Researcher: The target is a glutaredoxin from Methanoplanus, or possibly one domain of it.

Target sequence: MGENLNIVVYTLEICPNCEILKTFIKANGFEYSELDLSDPVNMTELRLNNVFVREAPVLQVGDTFLTSSEIFKEGSVNADTVLPLIKGD

Starting binder, an 88-residue minibinder: NKFAGLSKYEFLTLIVKALDEYKEDVDKNGGKYRKALLKYKSIFEDFIKEIENHPKDFSEFSKAELKKIIRGLKNHIKMIDKFLAALN

This is the structural model for those sequences.
Amino acid sequence: MGENLNIVVYTLEICPNCEILKTFIKANGFEYSELDLSDPVNMTELRLNNVFVREAPVLQVGDTFLTSSEIFKEGSVNADTVLPLIKGD
Amino acid sequence: NKFAGLSKYEFLTLIVKALDEYKEDVDKNGGKYRKALLKYKSIFEDFIKEIENHPKDFSEFSKAELKKIIRGLKNHIKMIDKFLAALN
């Protein structure tokens, strides 16, 4: 699997769930870009795309955004939601 | 330009603040507070106007960044117009 610039993870400096998500993406053979959620450039991008959460992670694949409540189920990555997105389905 | 003298990050911070206040008001009022909706529409229109009328003051931004900002603000204005129409 090569680098996939289509996958972006918005993170914060101290973020256990960000580490869980990043590990999941890598374990499934995908690469991602990482953007700092607290950076005004990145926060503006989220708000302009109607994403108003302040917590990390936020997962972007193409024009689709998932918030932490959509990414995680019972403390782990919800593979049924996340895998089809990162695979391009 | 109302925003002359602001850095890129200061200007973006104002946009984020305005969008967050708008979202908070919509969530609390169900999009039924006409005065607030008109206020935020005017604020978003002012952001667009200053970008379009004073491009040299926004040289820290790429053309692509400014296009995205304007498009995103216009999309939020469309949502406000839908709220306003539902009040009549």
């Amino acid at each position: 699997m090569g680098e996939n610039l289509n996958i972006v993870v918005y993170t914060l400096e101290i973020c256990p769930n960000c580490e869980i998500l990043k590990t999941f993406i890598k374990a499934n053979g995908f690469e991602y870009s990482e953007l700092d959620l607290s950076d005004p450039v990145n926060m503006t991008e989220l708000r302009l795309n109607n994403v108003f959460v302040r917590e990390a992670p936020v997962l972007q694949v193409g024009d689709t955004f998932l918030t932490s409540s959509e990414i995680f189920k019972e403390g782990s990555v919800n593979a049924d939601t996340v895998l089809p997105l990162i695979k391009g389905d | 330009n109302k925003f002359a003298g602001l850095s890129k990050y200061e200007f973006l911070t104002l946009i984020v603040k305005a969008l967050d206040e708008y979202k908070e008001d919509v969530d609390k009022n169900g999009g039924k507070y006409r005065k607030a909706l008109l206020k935020y529409k005017s604020i978003f229109e002012d952001f667009i106007k200053e970008i379009e009328n004073h491009p040299k003051d926004f040289s820290e931004f790429s053309k692509a960044e400014l296009k995205k900002i304007i498009r995103g603000l216009k999309n939020h204005i469309k949502m406000i117009d839908k709220f306003l129409a539902a009040l009549n």

What is the site like?

Modeller: It includes the target's helical Pro40, Val41, Met43, Thr44, Glu45, Arg47 and Leu48, plus Asn50, Phe52 and Arg54 in loops. The binder meets it with its first and third helices. All structures and binding effects here are computed, and no binder has been made or tested. Each mutant is compared with the incumbent, the best design so far.

Researcher: If the binder carried Gly72Leu, would binding suffer?

Modeller: Yes, predicted binding suffers badly. Gly72, on the third helix, only grazes target Leu48, whereas leucine packs against it. Neighbouring contacts rearrange too, so the added bulk may disturb a close fit.

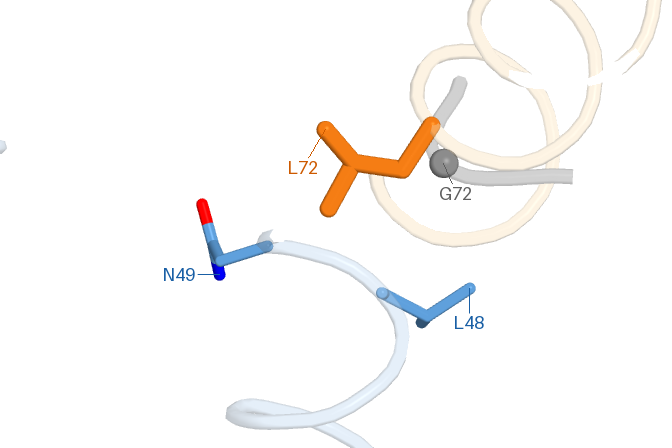
Gly72Leu near Leu48 and Asn49, with the old side chain gray, the new one orange and target residues blue. Dashes in these pictures mark polar contacts in a single prediction; the discussion ignores those that don't recur across predictions.

Researcher: Tell me plainly whether Asp20His with Glu65Leu helps or harms.

Modeller: It harms predicted binding greatly. Asp20, on the first helix, forms salt bridges with target Arg47 and Arg54. Histidine trades these for a hydrogen bond to Arg47 and packing on Phe52. On the third helix, Leu65 packs on target Val41, which glutamate only brushed. I suspect the lost charge pairing, but the replacements come together.

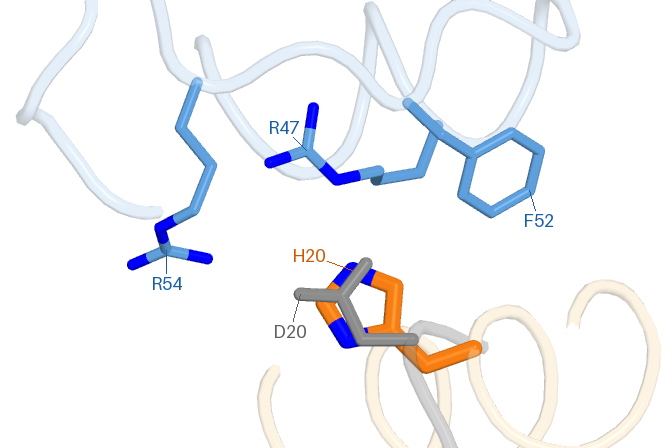
Asp20His with target Arg47, Phe52 and Arg54.

Researcher: Is the Leu12Ile mutant predicted to bind more strongly?

Modeller: No, far more weakly. Both side chains, on the first helix, rest on target Pro40, Val41 and Thr44. However, binder Tyr9 leaves Val41, and binder Lys68 loses its salt bridge to target Glu45. Branching near the backbone may shift how the helices sit.

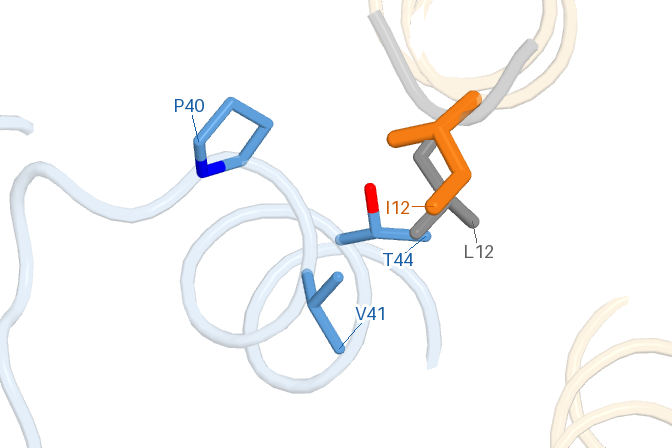
Leu12Ile with target Pro40, Val41 and Thr44.

Researcher: Rank Thr13Tyr with Ile69Val against the incumbent.

Modeller: The incumbent is predicted to bind more strongly. Thr13 skims target Pro40, while tyrosine finds no lasting partner. Val69 keeps isoleucine's contact with target Leu48, but the Lys68 salt bridge goes. Either replacement could be responsible.

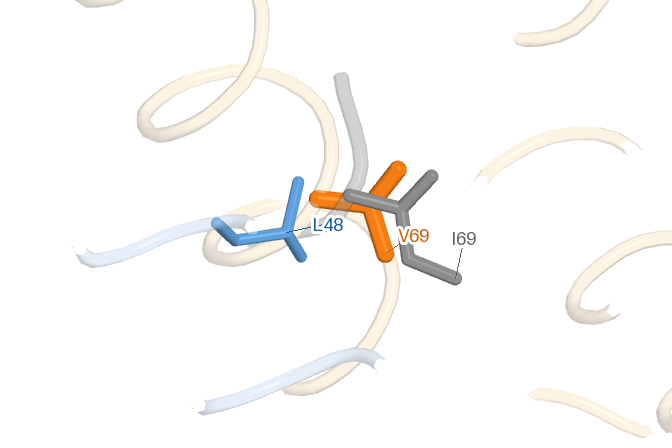
Ile69Val beside target Leu48.

Researcher: Up, down or flat after Asp20Tyr with Glu65Tyr?

Modeller: Sharply down, in the prediction. The mutant cannot be placed reliably, so its contacts are unknown. Tyrosine lacks the charge that pairs Asp20 with the target's arginines, though Tyr65 may contribute too.

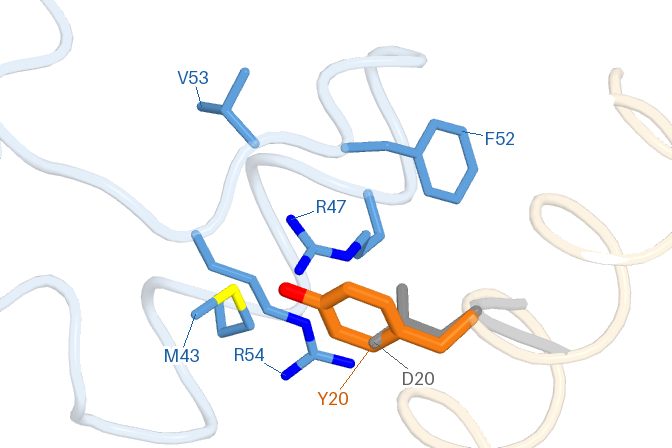
Asp20Tyr laid onto the earlier design's pose, with target Met43, Arg47, Phe52, Val53 and Arg54.

Researcher: Would binding suffer with Asp20Trp?

Modeller: Yes, the predicted loss is large, and no dependable pose emerges. This replacement stands alone, suggesting that a big neutral ring cannot substitute for a carboxylate beside target Arg47 and Arg54.

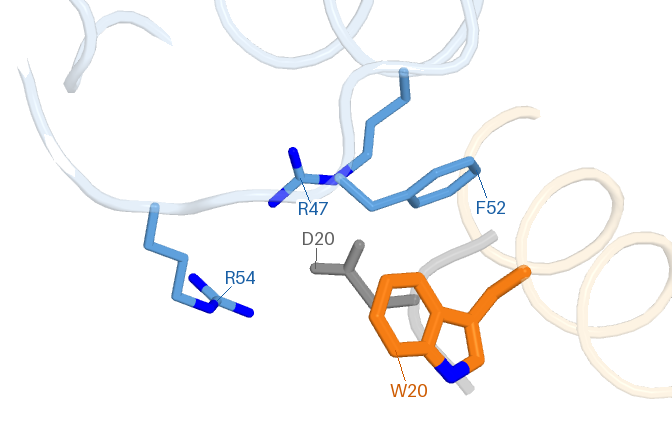
Asp20Trp with target Arg47, Phe52 and Arg54.

Researcher: Does Leu12Ala with Asp20Lys help or harm?

Modeller: It is expected to harm severely, and the binder's placement is uncertain. Alanine offers less surface to target Pro40, Val41 and Thr44, while lysine brings positive charge toward the arginines. Repulsion is plausible, but I cannot separate the effects.

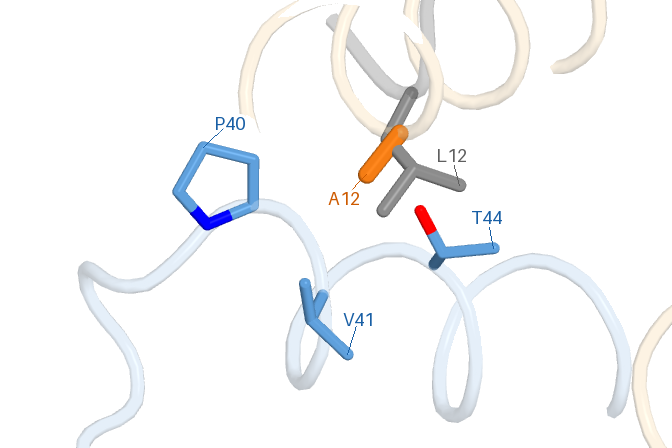
Leu12Ala with target Pro40, Val41 and Thr44.

Researcher: Is Leu12Phe predicted to bind more strongly?

Modeller: No, more weakly. Phenylalanine retains leucine's packing on target Pro40, Val41 and Thr44, and adds a backbone hydrogen bond to Thr44. Those contacts do not explain the decline.

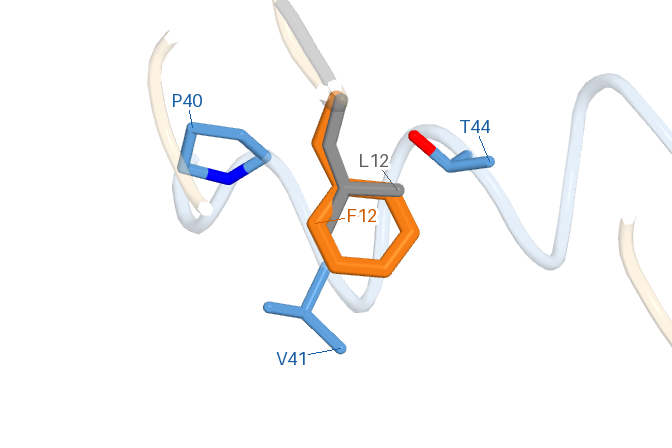
Leu12Phe with target Pro40, Val41 and Thr44.

Researcher: Which binds more strongly, Leu73Ala or the incumbent?

Modeller: The incumbent, as modelled. Leu73, on the third helix, presses against target Leu48, which alanine scarcely reaches, and the Lys68 salt bridge also disappears. Leucine's hydrophobic contact probably steadies this helix on the target.

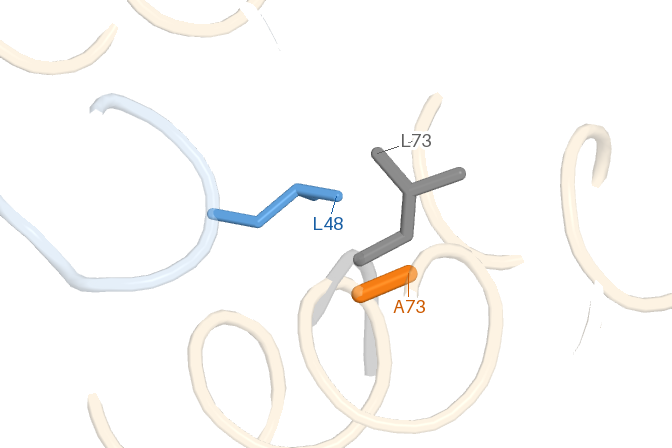
Leu73Ala beside target Leu48.

Researcher: Up, down or flat after Asp20Tyr alone?

Modeller: Predicted binding is far down. Tyrosine lies against target Phe52 but gives up the salt bridges to Arg47 and Arg54, and binder Val16 loses target Met43. Aromatic packing apparently cannot repay the lost charge. A large drop therefore does not require Glu65Tyr.

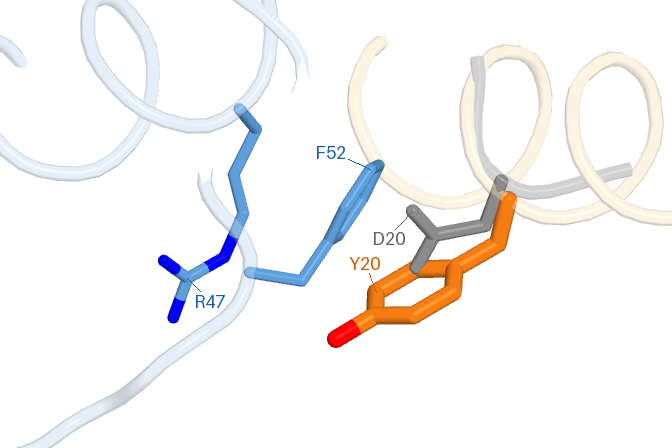
Asp20Tyr with target Arg47 and Phe52, the old binder laid onto the new pose.

Researcher: If Ile15Ser and Asp20Ile were made together, would binding suffer?

Modeller: Yes, heavily in the prediction, with no trustworthy arrangement of the complex. Ile15 originally just brushes target Thr44. Removing Asp20's charge fits the earlier losses, although serine might also weaken the binder's first helix.

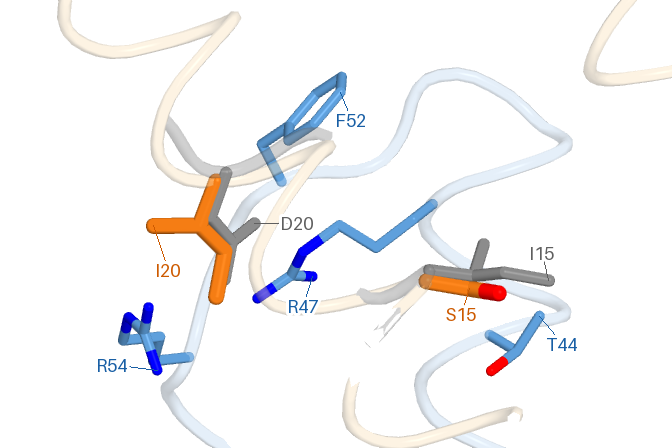
Asp20Ile and Ile15Ser laid onto the earlier design's pose, with target Thr44, Arg47, Phe52 and Arg54.

Researcher: Plainly, does Glu65Gln help or harm?

Modeller: Neither, really: predicted binding is about the same. Both side chains only graze target Val41, so this charge seems to matter little. The incumbent stays.

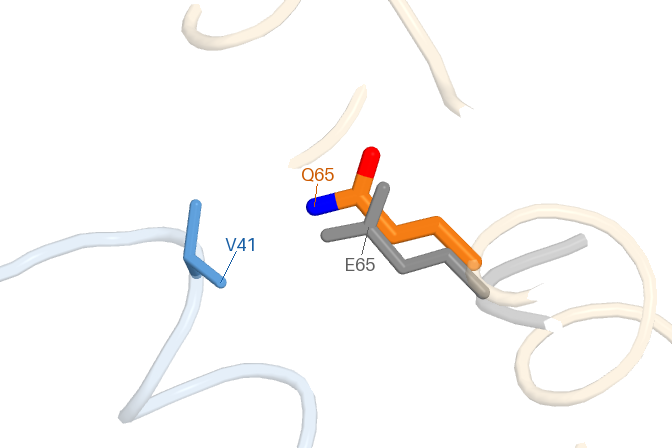
Glu65Gln beside target Val41.

Researcher: Is Ile69Ala expected to bind more strongly?

Modeller: No, it appears weaker. Isoleucine packs on target Leu48, and alanine hardly meets it. As at binder position 73, hydrophobic reach seems to count.

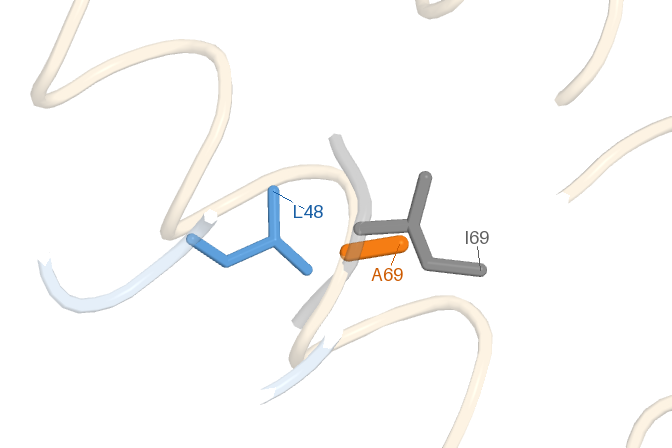
Ile69Ala beside target Leu48.

Researcher: Rank Leu19Val against the incumbent.

Modeller: The incumbent has the stronger predicted binding. Both side chains, on the first helix, contact target Arg47 and Phe52, so the partners alone give no explanation. Valine is shorter and less suited to helices, and either could matter.

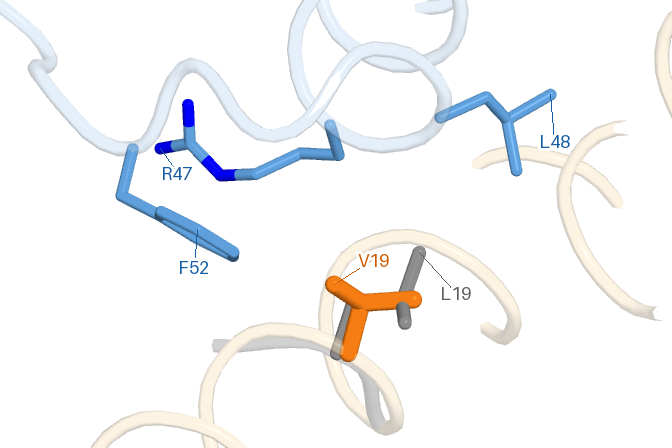
Leu19Val with target Arg47, Leu48 and Phe52.

Researcher: Up, down or flat after Lys28Ala with Met79Arg?

Modeller: Up, by the prediction, and this mutant becomes the incumbent. On the third helix, Arg79 packs on target Asn50, which methionine only skimmed. A long side chain with a polar tip may suit that loop residue. Position 28 has no persistent target contact either way, but an indirect effect is possible, so neither replacement gets sole credit.

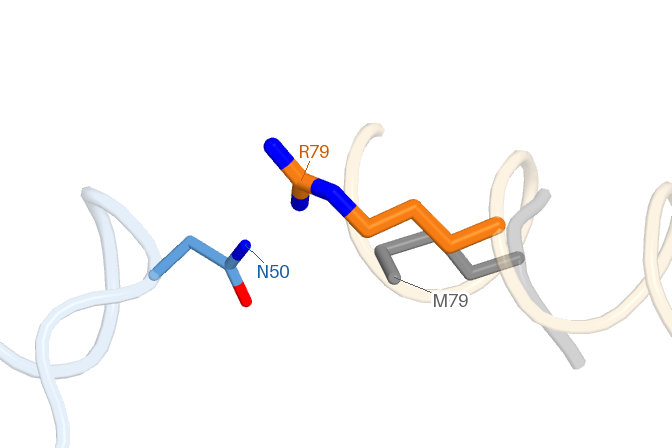
Met79Arg beside target Asn50.

Researcher: On that new incumbent, would Leu12Ile with Asp20Glu make binding suffer?

Modeller: Yes, predicted binding falls. Glutamate preserves the salt bridges to target Arg47 and Arg54 but loses the packing on Arg47. Ile12 keeps target Thr44 while losing Pro40 and Val41, and the Lys68 salt bridge goes. Leu12Ile was already costly alone, so glutamate's own effect is unresolved.

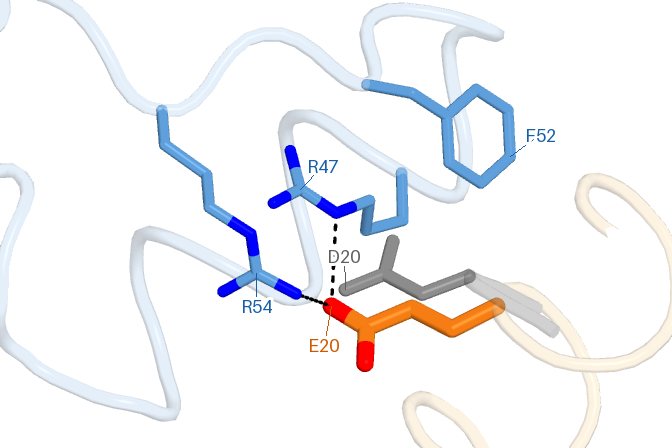
Asp20Glu with target Arg47, Phe52 and Arg54.

Researcher: Tell me whether Leu12Ser helps or harms.

Modeller: It helps predicted binding and is carried forward. Serine still contacts target Pro40 and Val41, and a backbone hydrogen bond replaces the packing on Thr44. Binder Lys8 takes over from Tyr9 against Val41. Phe12 made such a bond too and fared worse, so the bond alone is no explanation. A small side chain may let the helix settle better.

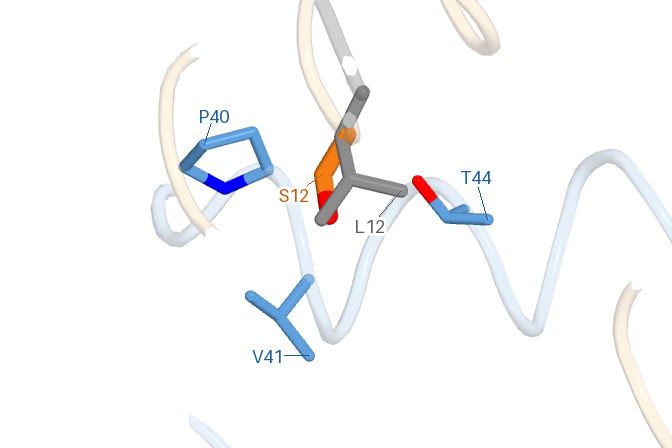
Leu12Ser with target Pro40, Val41 and Thr44.

Researcher: Is Lys23Val with Lys68Ala predicted to bind more strongly?

Modeller: No, more weakly than the Ser12 incumbent. Val23 retains lysine's packing on target Phe52, but Ala68 gives up the salt bridge to target Glu45 and merely brushes Leu48. That lost pairing is the likelier cause, though it is not isolated.

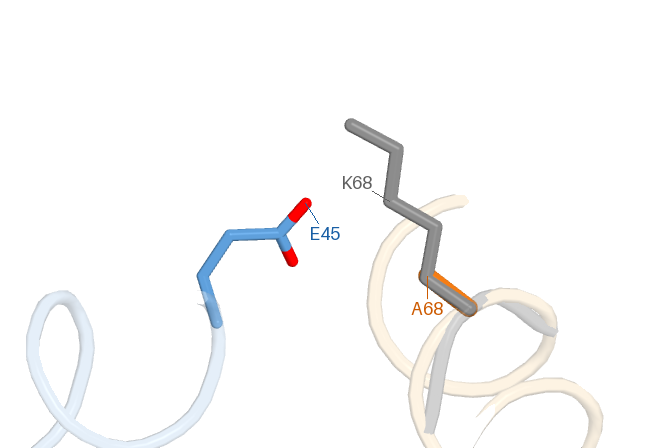
Lys68Ala beside target Glu45.

Researcher: Which design is best overall?

Modeller: The one carrying Leu12Ser, Lys28Ala and Met79Arg. It is predicted to bind better than the start, and its interface is modelled with confidence.

Final sequence: NKFAGLSKYEFSTLIVKALDEYKEDVDANGGKYRKALLKYKSIFEDFIKEIENHPKDFSEFSKAELKKIIRGLKNHIKRIDKFLAALN

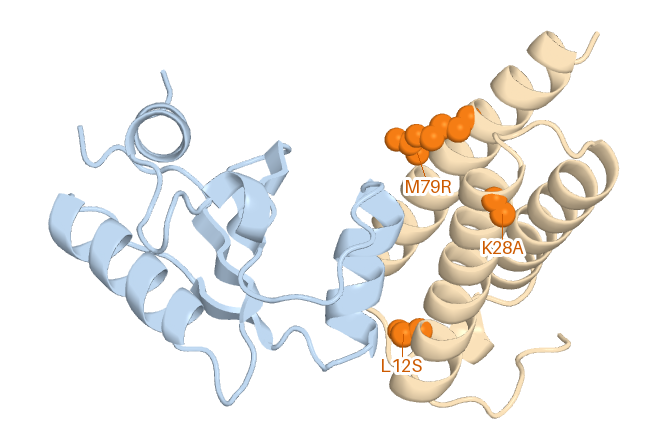
The whole final complex, with the target pale blue, the binder pale orange and side chains that differ from the start as orange spheres.

Researcher: What does this target want from a binder?

Modeller: The predictions favor a negative charge at binder position 20, facing target Arg47 and Arg54, with aspartate the best supported. They favor substantial hydrophobic side chains at 69 and 73 against target Leu48, leucine at 19 against Arg47 and Phe52, and serine at 12 beside Pro40, Val41 and Thr44.

With less certainty, they favor Lys68 opposite target Glu45, and Arg79 at target Asn50, seen only alongside Ala28. Binder Val16 packs on target Met43 and Thr44, while binder His76 bonds to Arg47's backbone and packs on Asn50 and Phe52, but neither was varied.

They argue against neutral or positive residues at 20, isoleucine or phenylalanine at 12, leucine in place of Gly72, and shortening the side chains at 19, 69 or 73.